# Changing a nanobody against cytochrome b562

A valine on a helix of Flavobacterium cytochrome b562 sits in the middle of this site, offering a hydrophobic surface amid charged neighbors. All structures and shifts in binding described here are computed, and none has been measured.

The target sequence: MKIIKSLFAFATFFAFNTASGLSLTERWPQIKAYHEIITKTFHSSAEGNLNPIKTHSELLLERADALSVENMPEEFRSPKLIESLVVLKKETKTVNELVQQNAGDDEITKALGKLHETFHKIVKMCQNEKK

The starting nanobody (VHH): QVQLQESGGGLVQAGGSLRLSCTTSGFTSGFYLDSWFRQAPGEEREFVGAIWWYRTKGDYADSVKGRFTISRDNAKNTFYLQMNSLKTEDTAVYYCARLSFTESGTLEWVWGQGTQVTVSS

Co-folded model of the target and the binder:
């Protein structure tokens, strides 16, 4: 009866392989660093706990700022992926601003959910690229 | 309303240099990413390089790093691709592009029509 939480794995927890045999996180360390924070903060918010995002919003922004077109693996430098990366960086800034302004919990939860959705789209696009 | 137009393409010998220009018009946003992509026949469009409005250093594909440089002249609403030490594998149609907010209020890519670069051995 305590197994249900462990069975709800988000797609963002699964590593995936590329044509080179290396995982996305091995080939793109900056996305791995971002993934670690967004996953923790989003999971907690989905359980009603905003303390992790309130504590780590500046770190999440720092990790977003470290993402660049130049550090993307070359096969991911498509216009759609670049656009989504720019959206991710902008939405991360929005979440941090809301936390710094002591915005209401509903506002922060909504912004973090939108940010997580954008991150999920990036991961899906990376999984769909031919290797 | 918004437009990009490439110029400066042509035929050049391997080892030579060429400078492409991209004139922008109709943009009102101060937020933009100026980029070059290229496409060889039968291949998908490939990223070449990009530069943000607030930076002087661009991001480049590994295959062109050290040989190609993006620059801009804001007074002329123009950005450039300086291509040095050209190789036959650089032969492609080159597209300039800008990622910015347009009149729809969304972040969008706007593309030029393309200019042919042919590098002969």
């Amino acid at each position: 009866m305590k197994i249900i939480k462990s069975l709800f794995a988000f797609a963002t927890f699964f590593a995936f392989n590329t044509a080179s045999g290396l995982s996305l996180t091995e080939r793109w360390p900056q996305i791995k660093a971002y993934h670690e924070i967004i996953t923790k903060t989003f999971h907690s918010s989905a359980e009603g706990n905003l303390n992790p995002i309130k504590t780590h919003s500046e770190l999440l922004l720092e990790r977003a700022d470290a993402l660049s077109v130049e550090n993307m693996p070359e096969e991911f430098r498509s216009p759609k992926l670049i656009e989504s990366l720019v959206v991710l960086k902008k939405e991360t800034k929005t979440v941090n601003e809301l936390v710094q302004q002591n915005a209401g919990d509903d506002e922060i939860t909504k912004a973090l959910g939108k940010l997580h959705e954008t991150f999920h789209k990036i991961v899906k696009m990376c999984q769909n690229e031919k290797k | 309303q918004v437009q990009l137009q490439e110029s400066g393409g042509g035929l050049v010998q391997a080892g030579g240099s060429l400078r492409l220009s991209c004139t922008t018009s109709g943009f009102t946003s101060g937020f933009y990413l100026d980029s070059w992509f290229r496409q060889a026949p039968g291949e998908e469009r490939e990223f070449v390089g990009a530069i943000w409005w607030y930076r002087t250093k661009g991001d480049y594909a590994d295959s062109v790093k050290g040989r190609f440089t993006i620059s801009r002249d804001n007074a002329k609403n123009t950005f450039y691709l300086q291509m040095n030490s050209l190789k036959t594998e650089d032969t492609a149609v080159y597209y300039c592009a800008r990622l910015s907010f347009t009149e729809s209020g969304t972040l969008e890519w706007v593309w030029g029509q393309g200019t042919q670069v042919t590098v002969s051995s």

Numbering is sequential along each chain and follows no antibody scheme. The valine is target V86, and all three binding loops reach it: CDR1 with F31, CDR2 with W52, and CDR3 with L99 and L107. Binder F37, W109 and W111 gather around target P79, while binder D59 and K65 meet the target loop carrying V69 and E70.

Every change is made in the binder. Each step builds on the running best, initially the starting design, and is compared with it.

## Step 1: L33I, L99Y and F101I

Binder L33 grazes target I82, L99 rests on target E83 and V86, and F101 lies against target K90. The variant scores far below the running best and is dropped. It has no reliable placement on the target, so its contacts cannot be read. Tyrosine may crowd position 99, but any of the changes could be responsible.

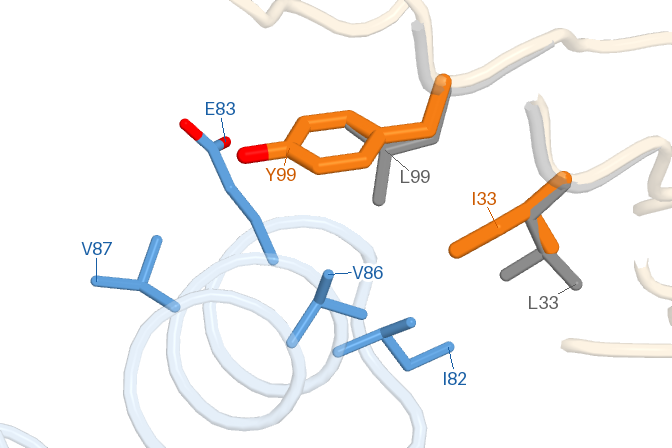
L99Y and L33I are laid onto the earlier pose, with old side chains gray, new ones orange, and target I82, E83, V86 and V87 blue. Throughout, dashed lines are the polar contacts of just the one model drawn; the text follows the consensus of the predictions, so the two can differ.

## Step 2: F31P, L33Q and D59S

In CDR1, F31 touches target V86 and L33 brushes target I82; in CDR2, D59 lies against target V69 and E70. Binding is predicted to be much worse, and the changes are discarded. No dependable complex emerges. Proline and glutamine might disturb CDR1, though their effects cannot be separated from the serine's.

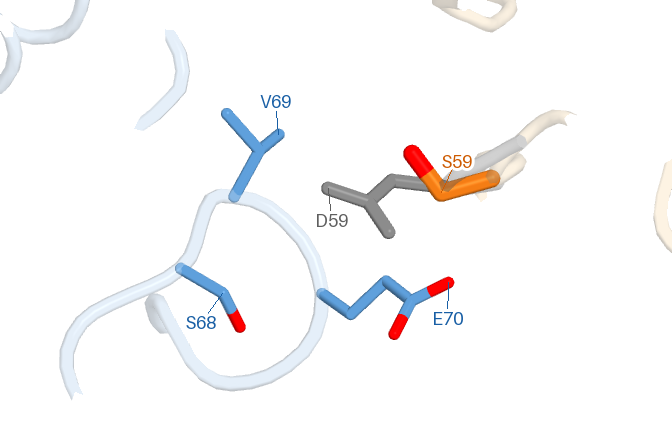
D59S is shown beside target S68, V69 and E70.

## Step 3: D59R and W109M

Binder D59 sits near the like charge of target E70. W109, in CDR3, covers target P79 and I82 and hydrogen-bonds to the P79 backbone. The pair is computed to be strongly unfavorable and is set aside, its binding geometry uncertain. Arginine could in principle complement E70, but methionine cannot replace tryptophan's hydrogen-bond donor.

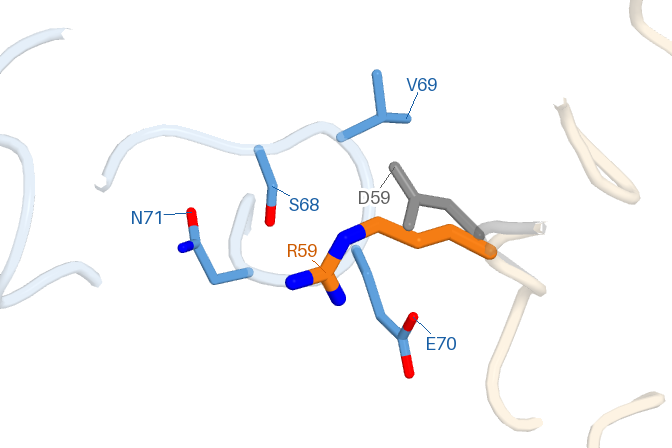
D59R is overlaid on the earlier pose near target V69, E70 and N71.

## Step 4: D59Y and L99V

Binder D59 contacts target V69 and E70, and L99 contacts target E83 and V86. By the score, the result is far inferior, so the starting design stays. The variant cannot be placed with confidence. Possibly tyrosine is too bulky for the loop, or valine too short to reach the helix.

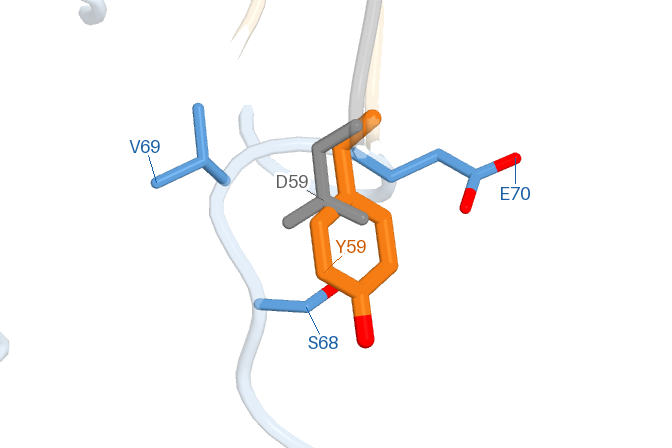
D59Y appears with target S68, V69 and E70.

## Step 5: W52L, D59N and W109V

Binder W52 leans on target V86, D59 on the target loop, and W109 on target P79 and I82. This combination scores far below the running best and is not kept. There is no trustworthy structure to inspect, but removing two large rings plausibly costs much of the hydrophobic contact.

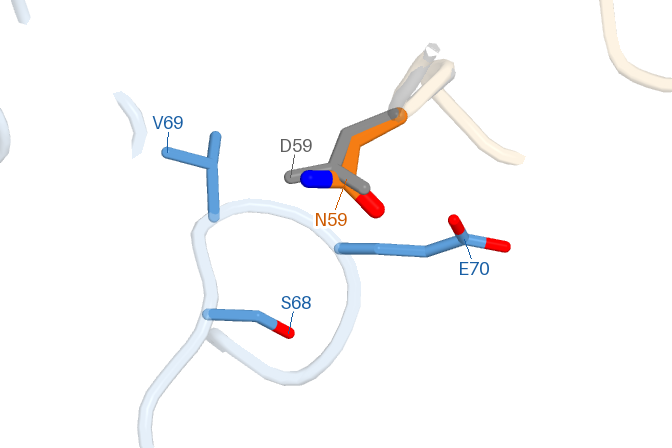
D59N is laid onto the earlier pose beside target S68, V69 and E70.

## Step 6: W52L, F101Y and L107E

Binder W52 and L107 both touch target V86, while F101 meets target K90. The variant is predicted to bind much worse and is dropped. Its position on the target is unresolved. One possible cost is the new glutamate, which would lie near the target's nonpolar V86 and acidic E83.

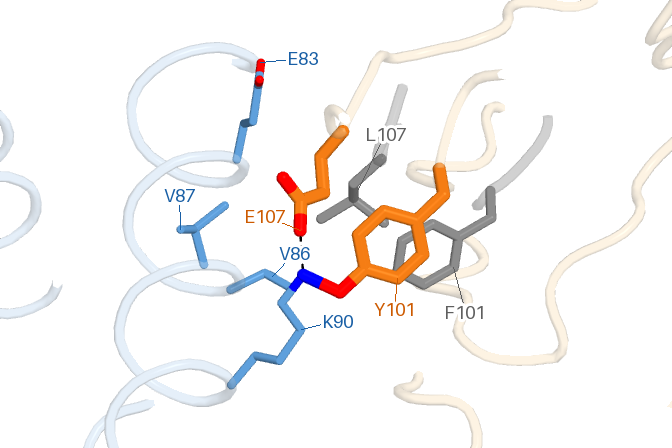
L107E and F101Y are shown with target E83, V86, V87 and K90.

## Step 7: G30D and E103D

Neither G30 in CDR1 nor E103 in CDR3 has a lasting contact with the target. The pair is computed to be favorable, and both changes enter the running best. The aspartates make no steady contact either, and binder E46 now approaches the like-charged target E74. These contacts do not explain the gain.

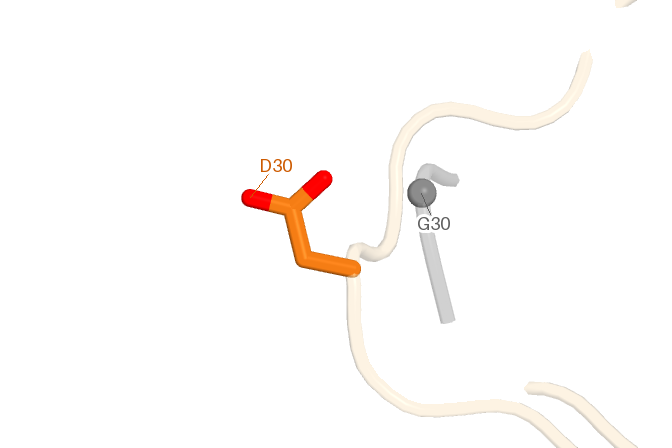
G30D is shown with no target residue near enough to draw.

## Step 8: D59Q

In the running best, binder D59 hydrogen-bonds to the backbone of target V69 and lies against V69 and E70. Glutamine scores below it, so aspartate stays.

Q59 bonds to the backbones of both target residues but stops packing against V69. Binder W52 also loses target K89, and binder K65 no longer packs against E70. The longer side chain may shift the fit enough to outweigh the relief of charge repulsion.

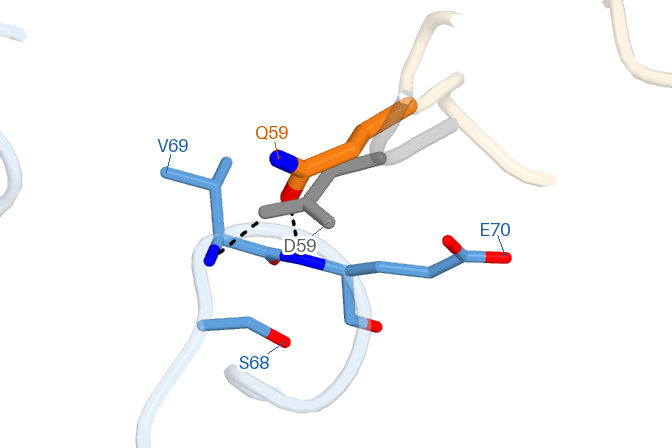
D59Q is drawn next to target S68, V69 and E70.

## Step 9: D59K, L99M and L107H

Binder D59 holds the target loop. Both CDR3 leucines now touch target E83 and V86, and L99 also reaches target I82. The changes are computed to be highly unfavorable and are discarded. With no reliable pose, one can only suspect that the loop and helix contacts suffer together.

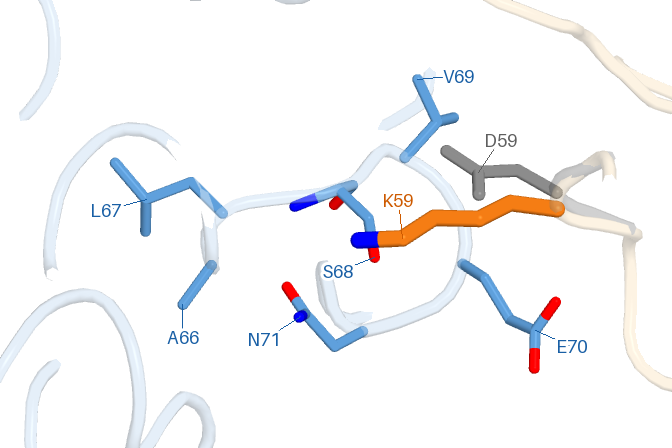
D59K is overlaid on the earlier pose along target A66 to N71.

## Step 10: F101W

F101, in CDR3, rests against target K90. With tryptophan the design is predicted to bind better, and it becomes the running best.

W101 keeps K90 and also reaches target V86. Elsewhere, binder W52 gains target L85, and binder E46 is no longer close to target E74. The larger ring probably helps by covering more of the helix, including the hydrocarbon stem of the lysine.

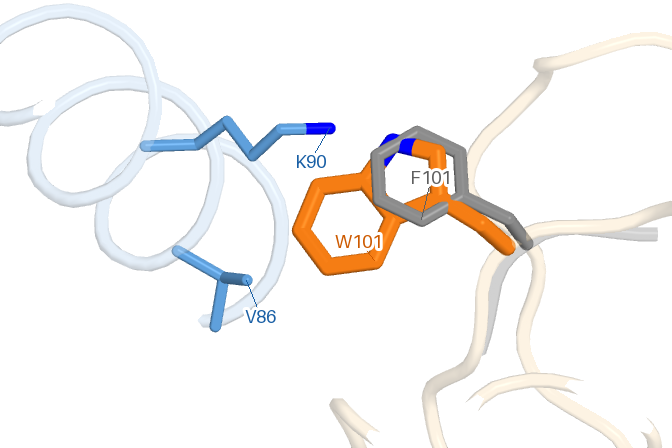
F101W is shown with target V86 and K90.

## Step 11: F31D, L107A and E108Q

Binder F31 now only skims target K93. In CDR3, L107 sits on target E83 and V86, and E108 brushes E83. This variant is far inferior by the score and is not carried forward.

D31 forms a salt bridge with target K90, but A107 hardly reaches the helix and Q108 has no steady contact. Binder W52 loses target L85 and K89, and binder Y54 loses its hydrogen bond to K89. Shrinking the leucine may loosen the wider interface, although that change is not tested alone.

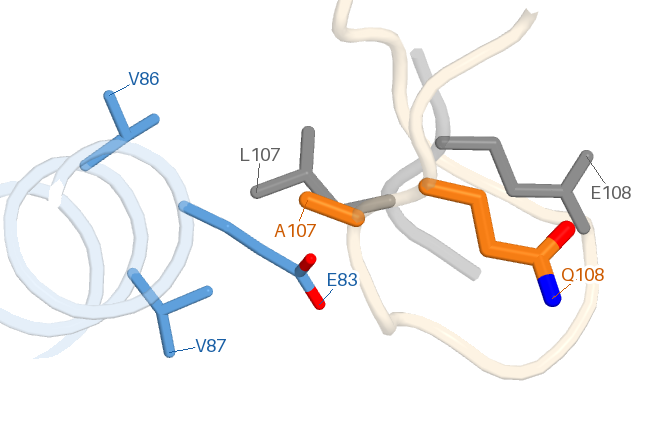
L107A and E108Q appear with target E83, V86 and V87.

## Step 12: E108Q

Binder E108 makes only glancing contact with target E83. The change scores about level with the running best and is not adopted. Q108 touches E83 just as lightly, which suggests that charge matters little here. New contacts from binder Y54 to target D65 and binder D59 to target S68 bring no clear benefit.

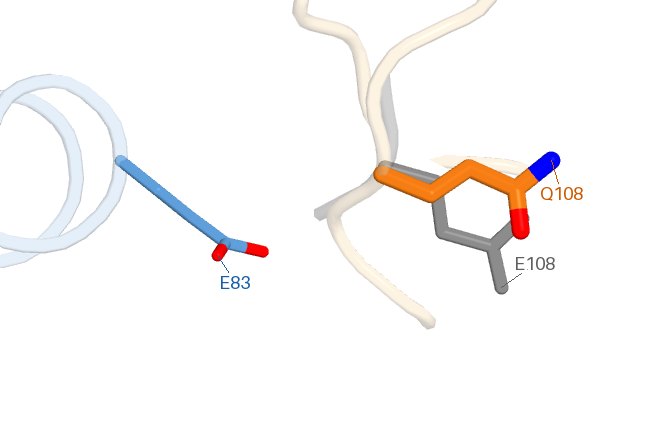
E108Q is shown beside target E83.

## Step 13: D59S

Binder D59 lies against target V69 and E70 and bonds to the V69 backbone. Predicted binding is worse with serine, and the running best stands.

S59 retains only the E70 contact. Binder R55 gains a salt bridge to E70, but binder W52 and Y54 both lose target K89. As with glutamine, the V69 packing disappears, so aspartate may help seat CDR2 as a whole.

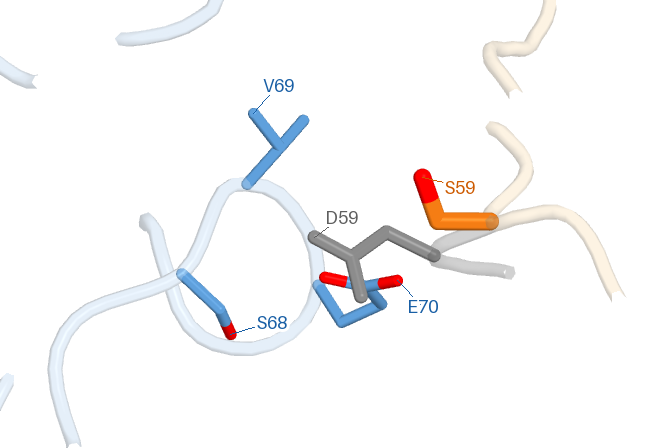
D59S is drawn with target S68, V69 and E70.

## Step 14: W52F

W52, in CDR2, spans target L85, V86 and K89. The change is computed to be roughly neutral, and tryptophan is retained. F52 keeps K89 and trades the other two for target V69. A smaller aromatic ring apparently finds comparable packing between helix and loop.

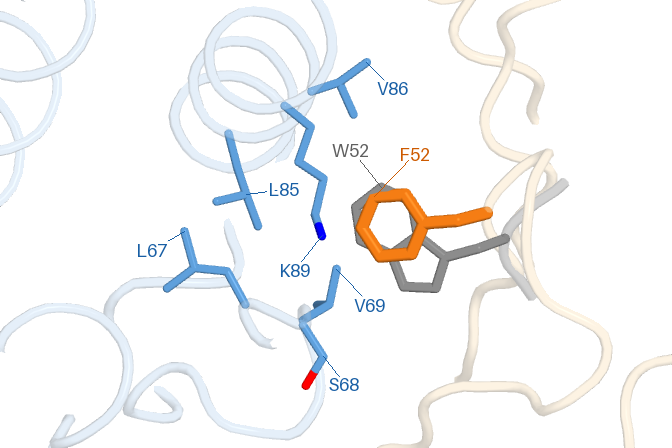
W52F is shown among target V69, L85, V86 and K89.

## Step 15: F31D, T106I and E108Q

Binder F31 grazes target K93 and E108 grazes target E83, while T106 in CDR3 has no stable contact. Together the changes score above the running best, and all three are carried forward.

D31 and I106 have no steady partner on the target, and Q108 still just brushes E83, so the contacts leave the gain unexplained. F31D and E108Q also occur in step 11, which strengthens the suspicion that L107A does the damage there.

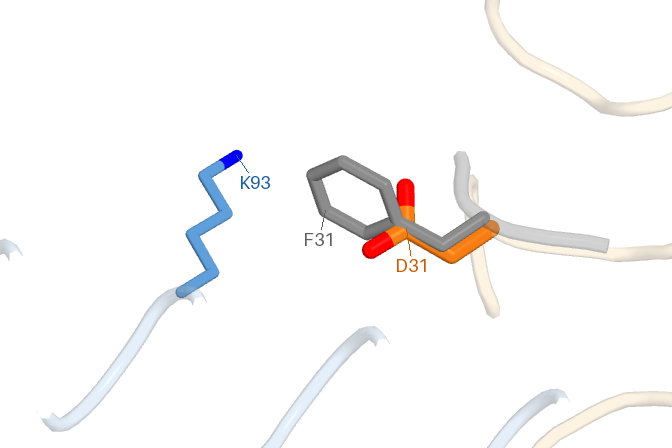
F31D appears with target K93.

## Step 16: W52V and Q108H

Binder W52 covers target L85, V86 and K89, whereas Q108 lightly touches target E83. The variant is predicted to bind far worse and is dropped.

Neither new residue keeps a steady contact. Binder W53 loses target V86, and the hydrogen bonds from binder Y54 to target K89 and from binder D59 to target V69 vanish. Since phenylalanine is tolerated at 52, valine is probably too small to support CDR2, though the histidine may contribute.

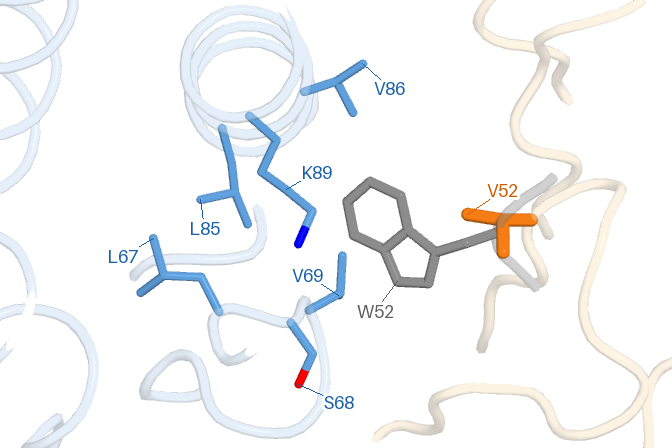
W52V is shown among target V69, L85, V86 and K89.

## Step 17: D59Y and L99P

Binder D59 bonds to the target loop at V69, and L99 lies across target I82, E83 and V86. The pair scores far below the running best and is discarded. No convincing pose is found. Proline may distort the base of CDR3, and tyrosine may fit poorly against the loop.

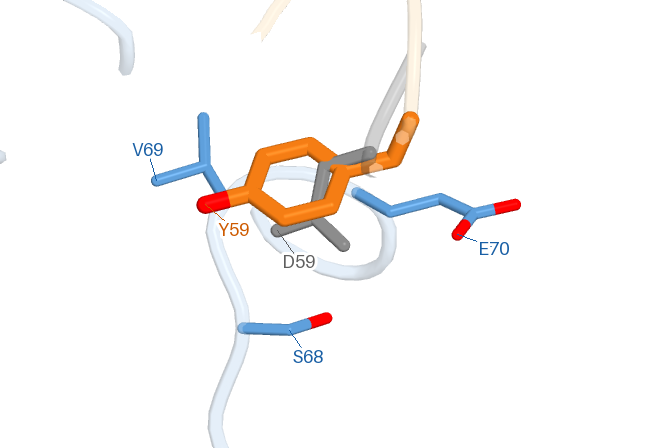
D59Y is drawn beside target S68, V69 and E70.

## The final design

The overall best is the design from step 15: QVQLQESGGGLVQAGGSLRLSCTTSGFTSDDYLDSWFRQAPGEEREFVGAIWWYRTKGDYADSVKGRFTISRDNAKNTFYLQMNSLKTEDTAVYYCARLSWTDSGILQWVWGQGTQVTVSS

It carries G30D, F31D, F101W, E103D, T106I and E108Q. It is predicted to bind far better than the start, and its interface is modelled with confidence. Among the changed residues only W101 packs against the target, and in this model it does so at K90 alone.

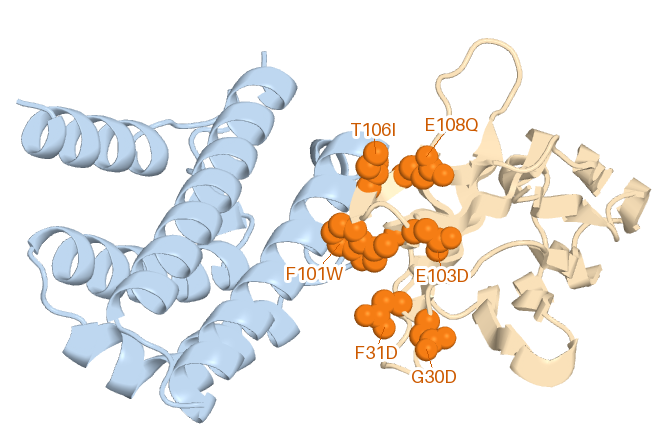
The whole final complex shows the target in pale blue, the binder in pale orange, and side chains that differ from the start as orange spheres.

## What this target wants from a binder

The predictions favor hydrophobic cover around target V86. That means an aromatic ring at binder position 52, leucines at 99 and 107, and tryptophan over phenylalanine at 101, beside target K90. Binder F37, F47, W109 and W111 extend the cover across target P79 and I82. The case for L99, L107 and W109 rests on combined changes, and the framework rings are never varied.

At the target's V69 and E70 loop, the predictions favor aspartate at binder position 59 despite the neighboring negative charge. Binder K65 pairs with E70, and binder Y54 adds a hydrogen bond to target K89 on the helix.

The modelled results argue against replacing D59 merely to remove a like charge, against shrinking the side chains around V86, and against putting polar groups in place of the leucines. Peripheral binder positions 30, 31, 103, 106 and 108 appear to leave more room for change.